Shaping a nanobody against FlbT

A glutamine on a helix of FlbT, the flagellar biosynthesis repressor from Hyphomicrobium, offers hydrogen bonds to both the backbone and a side chain of the starting nanobody. Every structure and every effect on binding described here is computed rather than measured.

The target sequence, possibly a single domain of the protein, is MSVATRVTLRPGERVFINGAVLAWDGRGSFDILNDVPYLLEHEILHAQQTVTPLRQLYYILQTMVLEPDGMETTREIFTQTMDALSGAFSNAEILAGLAAIRWQVAEGAVFPALKMLRTLVPIEDQILGRNKHAELRIVEAG

The starting nanobody is QVQLVESGGGLVQAGGSLRLSCAASGSIASAFNVGWYRQAPGKQRELVAAILISGMILYADSVKGRFTLSRDNAKNTVYLQMNSLKPEDTAVYYCNVWDRRSYWGQGTQVTVSS

Predicted complex (target, then binder):
């Protein structure tokens, strides 16, 4: 029996699943019974928040989930951004994470790449002295 | 709903320079990225240079050191300064603005003669 993913929504929050936008008028959670990528509204990075190199990469990856029809153009930007980022960091955990993200995206595994990147952004914030906000926190799945 | 108008293309001898301009019909300050792509006959369209919303600037390896991308937010215009042009730079150059969707100009021809 596969483990279901419990999605817990904040009041009035939407969920974005494979190009569909769902508004939930239930009691705040539901189960996803198969392995599909999704984004909760609060996990979406807005343009005004895209102010660091790793947040830029997050925005690119989330666009792959939100706008799959534009994937060819997004992949071109992803490749060039990854090359620039791989040369810009010396932190070993960030470099290892970037290598994993590159491999995951090459295999079409964009959702695991997003989850990996969420763990790197706090490390970037510590390096940059920005540790006031956890804007990209992962919603706990049950 | 962003409309883009490119200008500045033309014929130039190898070693010469051109400056491409892309004027947008509205603000591009918050766009995900703005930049330039090019497509040579029989080839796929490729990224030349882009300014990302974070301020990061990307260049294709083939143009690094020769091309400079810049923007003027007050004029909603993106520029590509192309120096030391080579025959292999011959292509149609397209301005691109991306915010959830890609918006493309109609392209401007750059021809570099040997």
């Amino acid at each position: 029996m596969s483990v279901a993913t419990r999605v817990t929504l904040r009041p009035g929050e939407r969920v974005f699943i494979n190009g569909a936008v769902l508004a939930w008028d239930g009691r705040g959670s539901f189960d996803i019974l198969n392995d599909v990528p999704y984004l909760l509204e609060h996990e979406i990075l807005h343009a005004q928040q895209t102010v660091t190199p790793l947040r830029q990469l997050y925005y690119i990856l989330q666009t792959m989930v939100l706008e799959p029809d534009g994937m060819e153009t997004t992949r071109e930007i992803f490749t060039q951004t990854m090359d620039a980022l791989s040369g810009a960091f010396s932190n070993a955990e960030i470099l290892a994470g970037l290598a994993a993200i590159r491999w995951q995206v090459a295999e079409g595994a964009v959702f695991p790449a997003l989850k990996m990147l969420r763990t790197l952004v706090p490390i970037e914030d510590q390096i940059l002295g920005r540790n006031k906000h956890a804007e990209l926190r992962i919603v706990e799945a049950g | 709903q962003v409309q883009l108008v490119e200008s500045g293309g033309g014929l130039v001898q190898a070693g010469g320079s051109l400056r491409l301009s892309c004027a947008a019909s509205g603000s591009i300050a918050s766009a995900f990225n703005v930049g330039w792509y090019r497509q040579a006959p029989g080839k796929q369209r490729e990224l030349v240079a882009a300014i990302l919303i974070s301020g990061m600037i990307l260049y294709a390896d083939s143009v690094k050191g020769r091309f400079t991308l810049s923007r003027d937010n007050a004029k909603n215009t993106v520029y590509l300064q192309m120096n030391s042009l080579k025959p292999e730079d011959t292509a149609v150059y397209y301005c691109n603005v991306w915010d959830r969707r890609s918006y493309w100009g109609q392209g401007t021809q750059v021809t570099v003669s040997s």

Numbering runs sequentially along each chain, with no antibody scheme. The glutamine is target Q56, held by I53 and S54 in the binder's CDR2. Nearby, binder F32 lies against target Y59 and I60, while binder L47 and L58 reach target Q80. Each mutant is compared with the parent sequence, meaning the best design so far.

Should we expect Y59E, in the binder's CDR2, to leave binding intact or change it? The prediction is a change for the worse. The tyrosine only grazes target Q80, yet with glutamate the model cannot place the nanobody reliably. So faint a contact does not explain the loss, though the ring may support the binder's own structure.

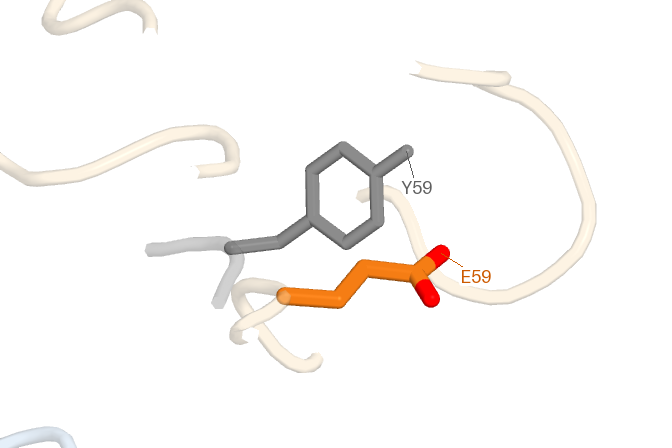
Binder edit Y59E, with the old side chain gray and the new one orange; target residues, blue in these close-ups, are too distant to appear. The close-ups each come from a single predicted structure, whose polar contacts are dashed; only those that persist from model to model count as bonds in the text.

Up, down or flat: how does N33L in CDR1 affect predicted binding? Down. The asparagine just brushes target I77, and the mutant has no dependable docked position. Leucine might seem a natural partner for isoleucine, but this spot may need a polar side chain or lack room for a greasy, branched one.

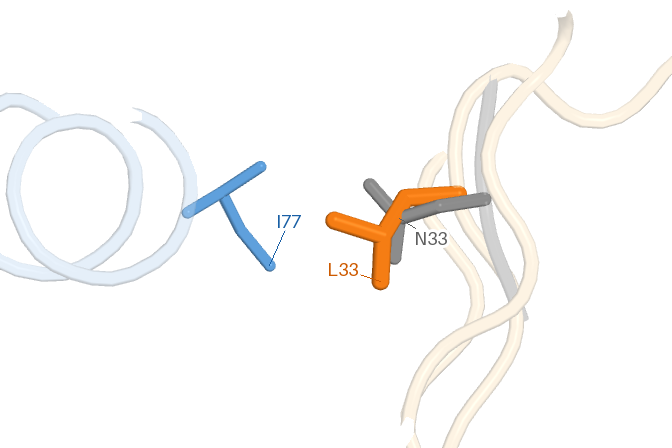
Binder edit N33L, overlaid on the parent pose, beside target I77.

Is W98H in CDR3 likely to hurt the interaction? No, it is predicted to help greatly. Tryptophan rests against target T63, T74 and I77, whereas histidine gives up those contacts and hydrogen-bonds to target E67. Binder F32 also gains target T63, while binder L58 loses target T81. A compact hydrogen-bond donor facing a carboxylate seems to be worth more here than a broad ring. W98H joins the parent sequence.

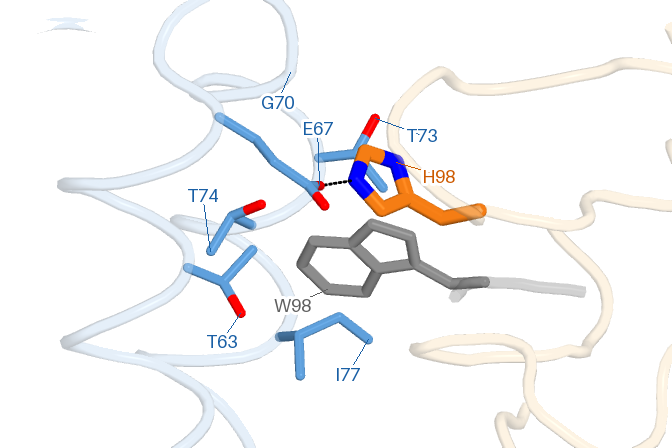
Binder edit W98H among target T63, E67, T74 and I77.

Would I53R in CDR2 weaken the binder's grip? Yes, the predicted grip is much weaker. Isoleucine nestles against target A47, T50 and Y59, and with arginine no trustworthy complex emerges. A long, charged side chain probably suits this uncharged patch poorly.

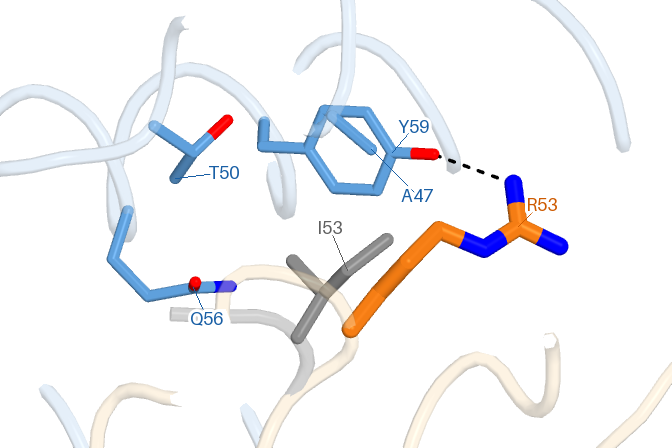
Binder edit I53R with target A47, T50, Q56 and Y59.

Does L52I, also in CDR2, preserve binding or alter it? It alters predicted binding, much for the worse. Leucine touches target Q56 and I77, but its isomer leaves the docking uncertain. The two are similarly hydrophobic, so shape is the likely cause: isoleucine branches closer to the backbone and may crowd the loop.

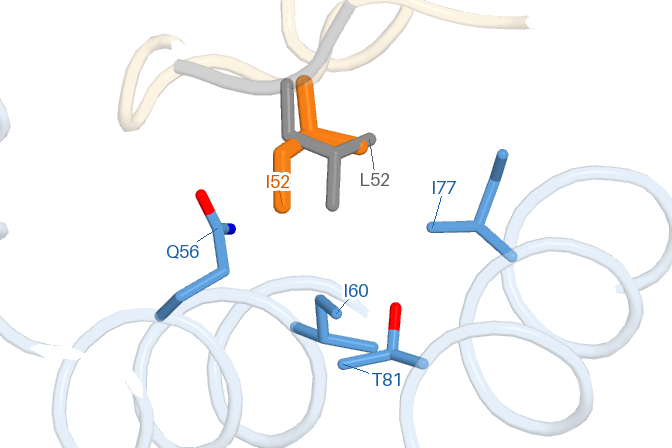
Binder edit L52I, overlaid on the parent pose, with target Q56, I60, I77 and T81.

Does I53P send predicted binding up, down or nowhere? Far down. The isoleucine's fit against target A47, T50 and Y59 gives way to an unsettled placement. Proline restricts the backbone and removes its amide hydrogen, at a position whose backbone bonds to target Q56 in the starting design. Taken with the arginine result, this suggests a need for both a nonpolar side chain and an ordinary backbone.

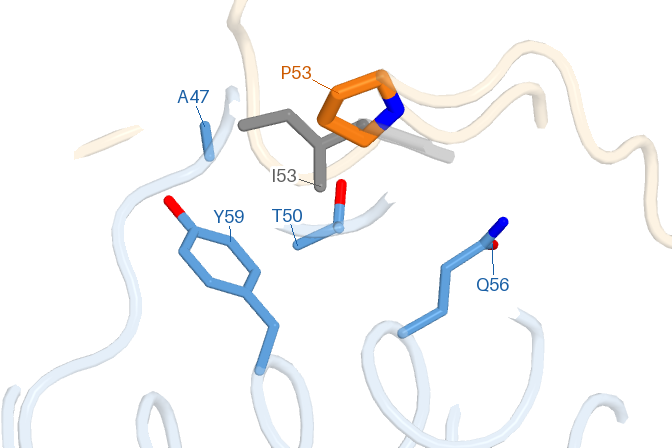
Binder edit I53P with target A47, T50, Q56 and Y59.

Is N33L likely to harm the interaction now that the parent sequence carries H98? Yes, the modelled harm is large. Here the asparagine sits firmly against target I77, and leucine again yields no convincing complex. The change in CDR3 evidently does not make this CDR1 position more accommodating.

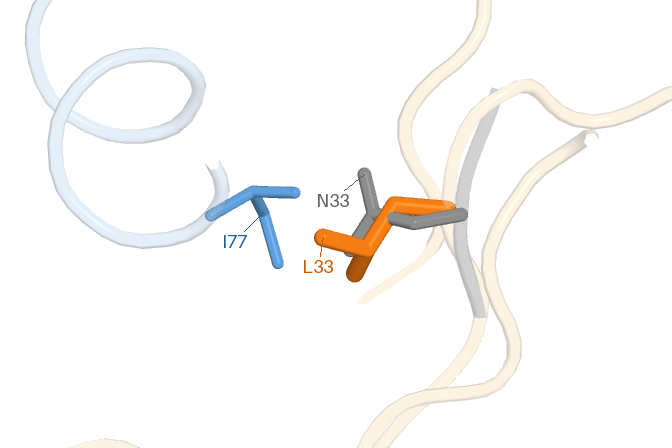
Binder edit N33L, overlaid on the H98 parent's pose, beside target I77.

Would F32Y in CDR1 loosen the binder's hold? No, predicted binding holds about steady. Phenylalanine lies among target Y59, I60, T63, T74 and I77, while tyrosine keeps only Y59 and T63. The lost contacts cost little, perhaps because an aromatic ring against those remaining residues is what matters. With no clear gain, the parent sequence keeps F32.

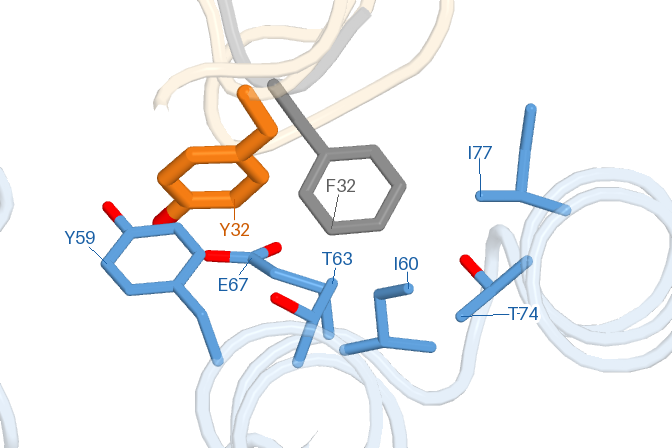
Binder edit F32Y with target Y59, I60, T63, T74 and I77.

Should we expect binding to stay the same with N33E, or to shift? It shifts sharply for the worse in the prediction. Asparagine's contact with target I77 gives way to a complex the model cannot settle. Glutamate is longer and charged, plausibly a poor neighbor for isoleucine. Since leucine also fares badly, limited room may be a shared cause.

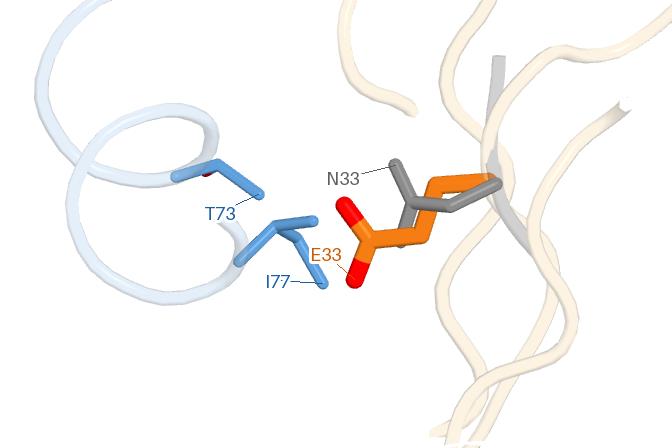
Binder edit N33E, overlaid on the parent pose, with target T73 and I77.

Up, down or flat: what does S102Q in CDR3 do to computed binding? Up. Serine already hydrogen-bonds to target T73, and glutamine keeps a bond there while also resting against the threonine. The longer side chain appears to add surface contact without sacrificing the polar one. S102Q is carried forward alongside W98H.

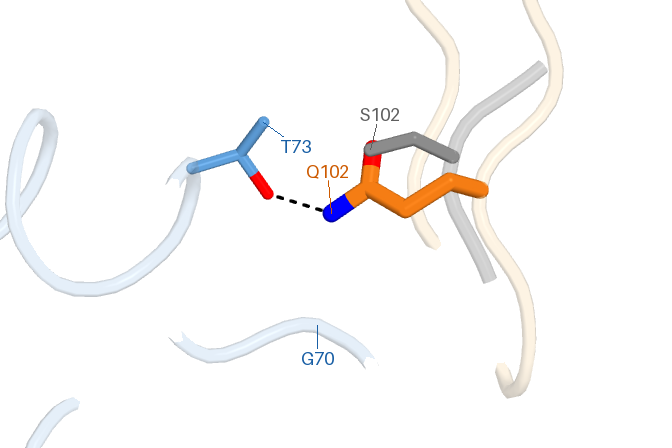
Binder edit S102Q with target G70 and T73.

With both H98 and Q102 in the binder, is N33L likely to hurt? Yes, it is predicted to hurt badly. Asparagine only skims target I77 in this parent sequence, and the leucine mutant again lacks a reliable placement. The same direction across different backgrounds points to a problem local to this position.

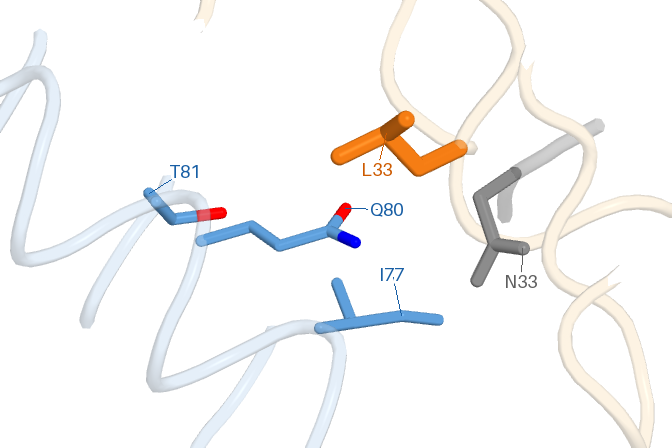
Binder edit N33L with target I77, Q80 and T81.

Would L52I weaken the grip of this updated parent sequence? Yes, predicted binding falls steeply. Leucine still bridges target Q56 and I77, and isoleucine again leaves the binding arrangement in doubt. The added contact in CDR3 does not compensate for what looks like a shape mismatch in CDR2.

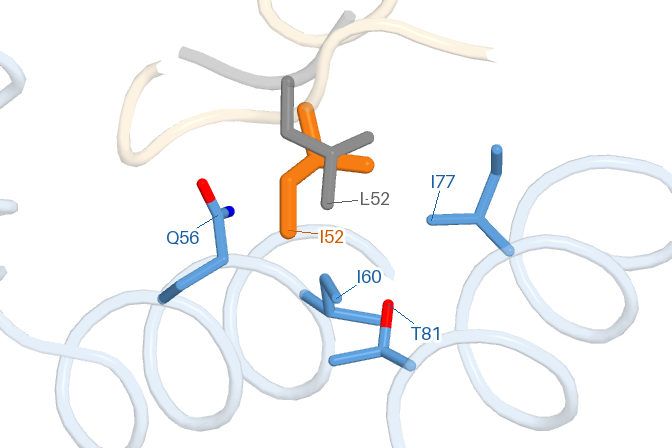
Binder edit L52I, overlaid on the Q102 parent's pose, with target Q56, I60, I77 and T81.

Will N33S leave binding as it is, or change it? The prediction is a change for the better. Serine, like asparagine, makes only glancing contact with target I77, so the differences lie elsewhere. Binder F32 gains target I77 as binder L47 loses it, and binder M56 trades target T81 for P53. A smaller polar residue may let its neighbors settle more favorably, which also fits the leucine and glutamate results. N33S enters the parent sequence.

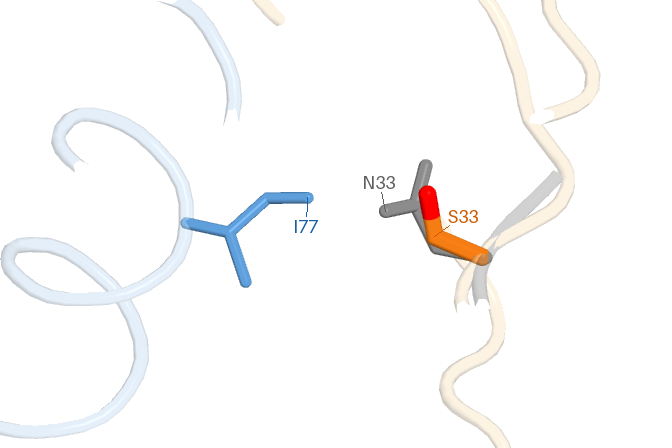
Binder edit N33S beside target I77.

Does predicted binding rise, fall or stay flat with F32L? It falls. Leucine keeps phenylalanine's contacts with target Y59, I60 and T63 but loses I77, and binder M56 moves from target P53 back to T81. Tyrosine also loses I77 without a clear penalty, so the missing aromatic ring is a likelier explanation than that contact alone.

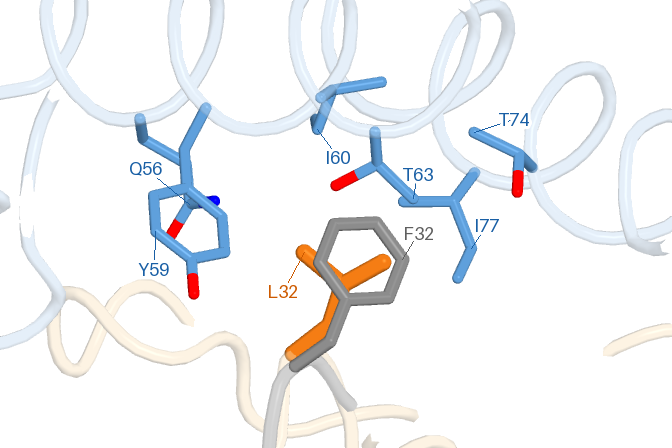
Binder edit F32L with target Y59, I60, T63 and I77.

Is H98L likely to damage the interaction? Yes, the computed damage is severe. Histidine's hydrogen bond to target E67 disappears, and leucine makes only faint contact with target T63 and T74. Both leucine and tryptophan lack that bond and fare far worse than histidine, which supports the inference that this position needs a well-placed polar partner for the glutamate.

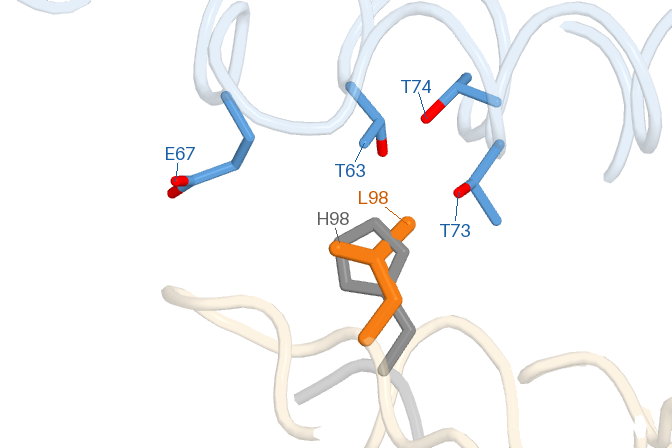
Binder edit H98L with target T63, E67, T73 and T74.

The best design combines W98H, S102Q and N33S. It is predicted to bind far better than the starting nanobody, and its interface is modelled with confidence.

Its sequence is QVQLVESGGGLVQAGGSLRLSCAASGSIASAFSVGWYRQAPGKQRELVAAILISGMILYADSVKGRFTLSRDNAKNTVYLQMNSLKPEDTAVYYCNVHDRRQYWGQGTQVTVSS

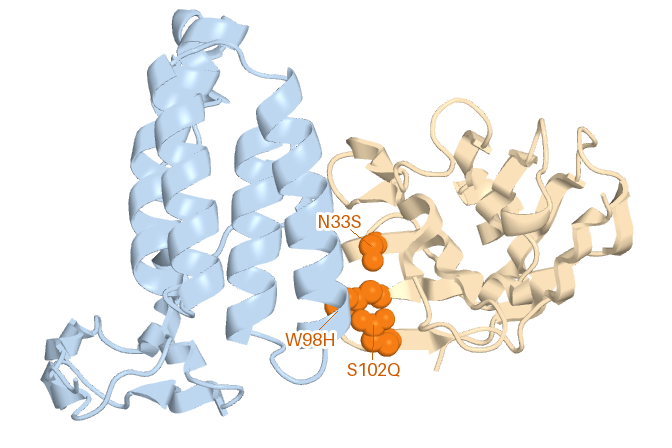
The whole final complex, with the target pale blue, the binder pale orange and the side chains that differ from the start shown as orange spheres.

For this target, the predictions favor a largely hydrophobic contact surface supported by specific hydrogen bonds. In CDR3, they favor histidine at 98 facing target E67 and glutamine at 102 against target T73. In CDR1, they favor an aromatic ring at 32 over target Y59 and T63, with a small, uncharged polar residue at 33, serine being the best tried.

In CDR2, they favor keeping leucine at 52 between target Q56 and I77, and isoleucine at 53 against target A47, T50 and Y59. Binder S54 bonds to target Q56, and binder L47, M56 and L58 complete the modelled interface, though these positions remain untested. The predictions argue against leucine or tryptophan at binder position 98, leucine at 32, leucine or glutamate at 33, isoleucine at 52, arginine or proline at 53, and glutamate at 59.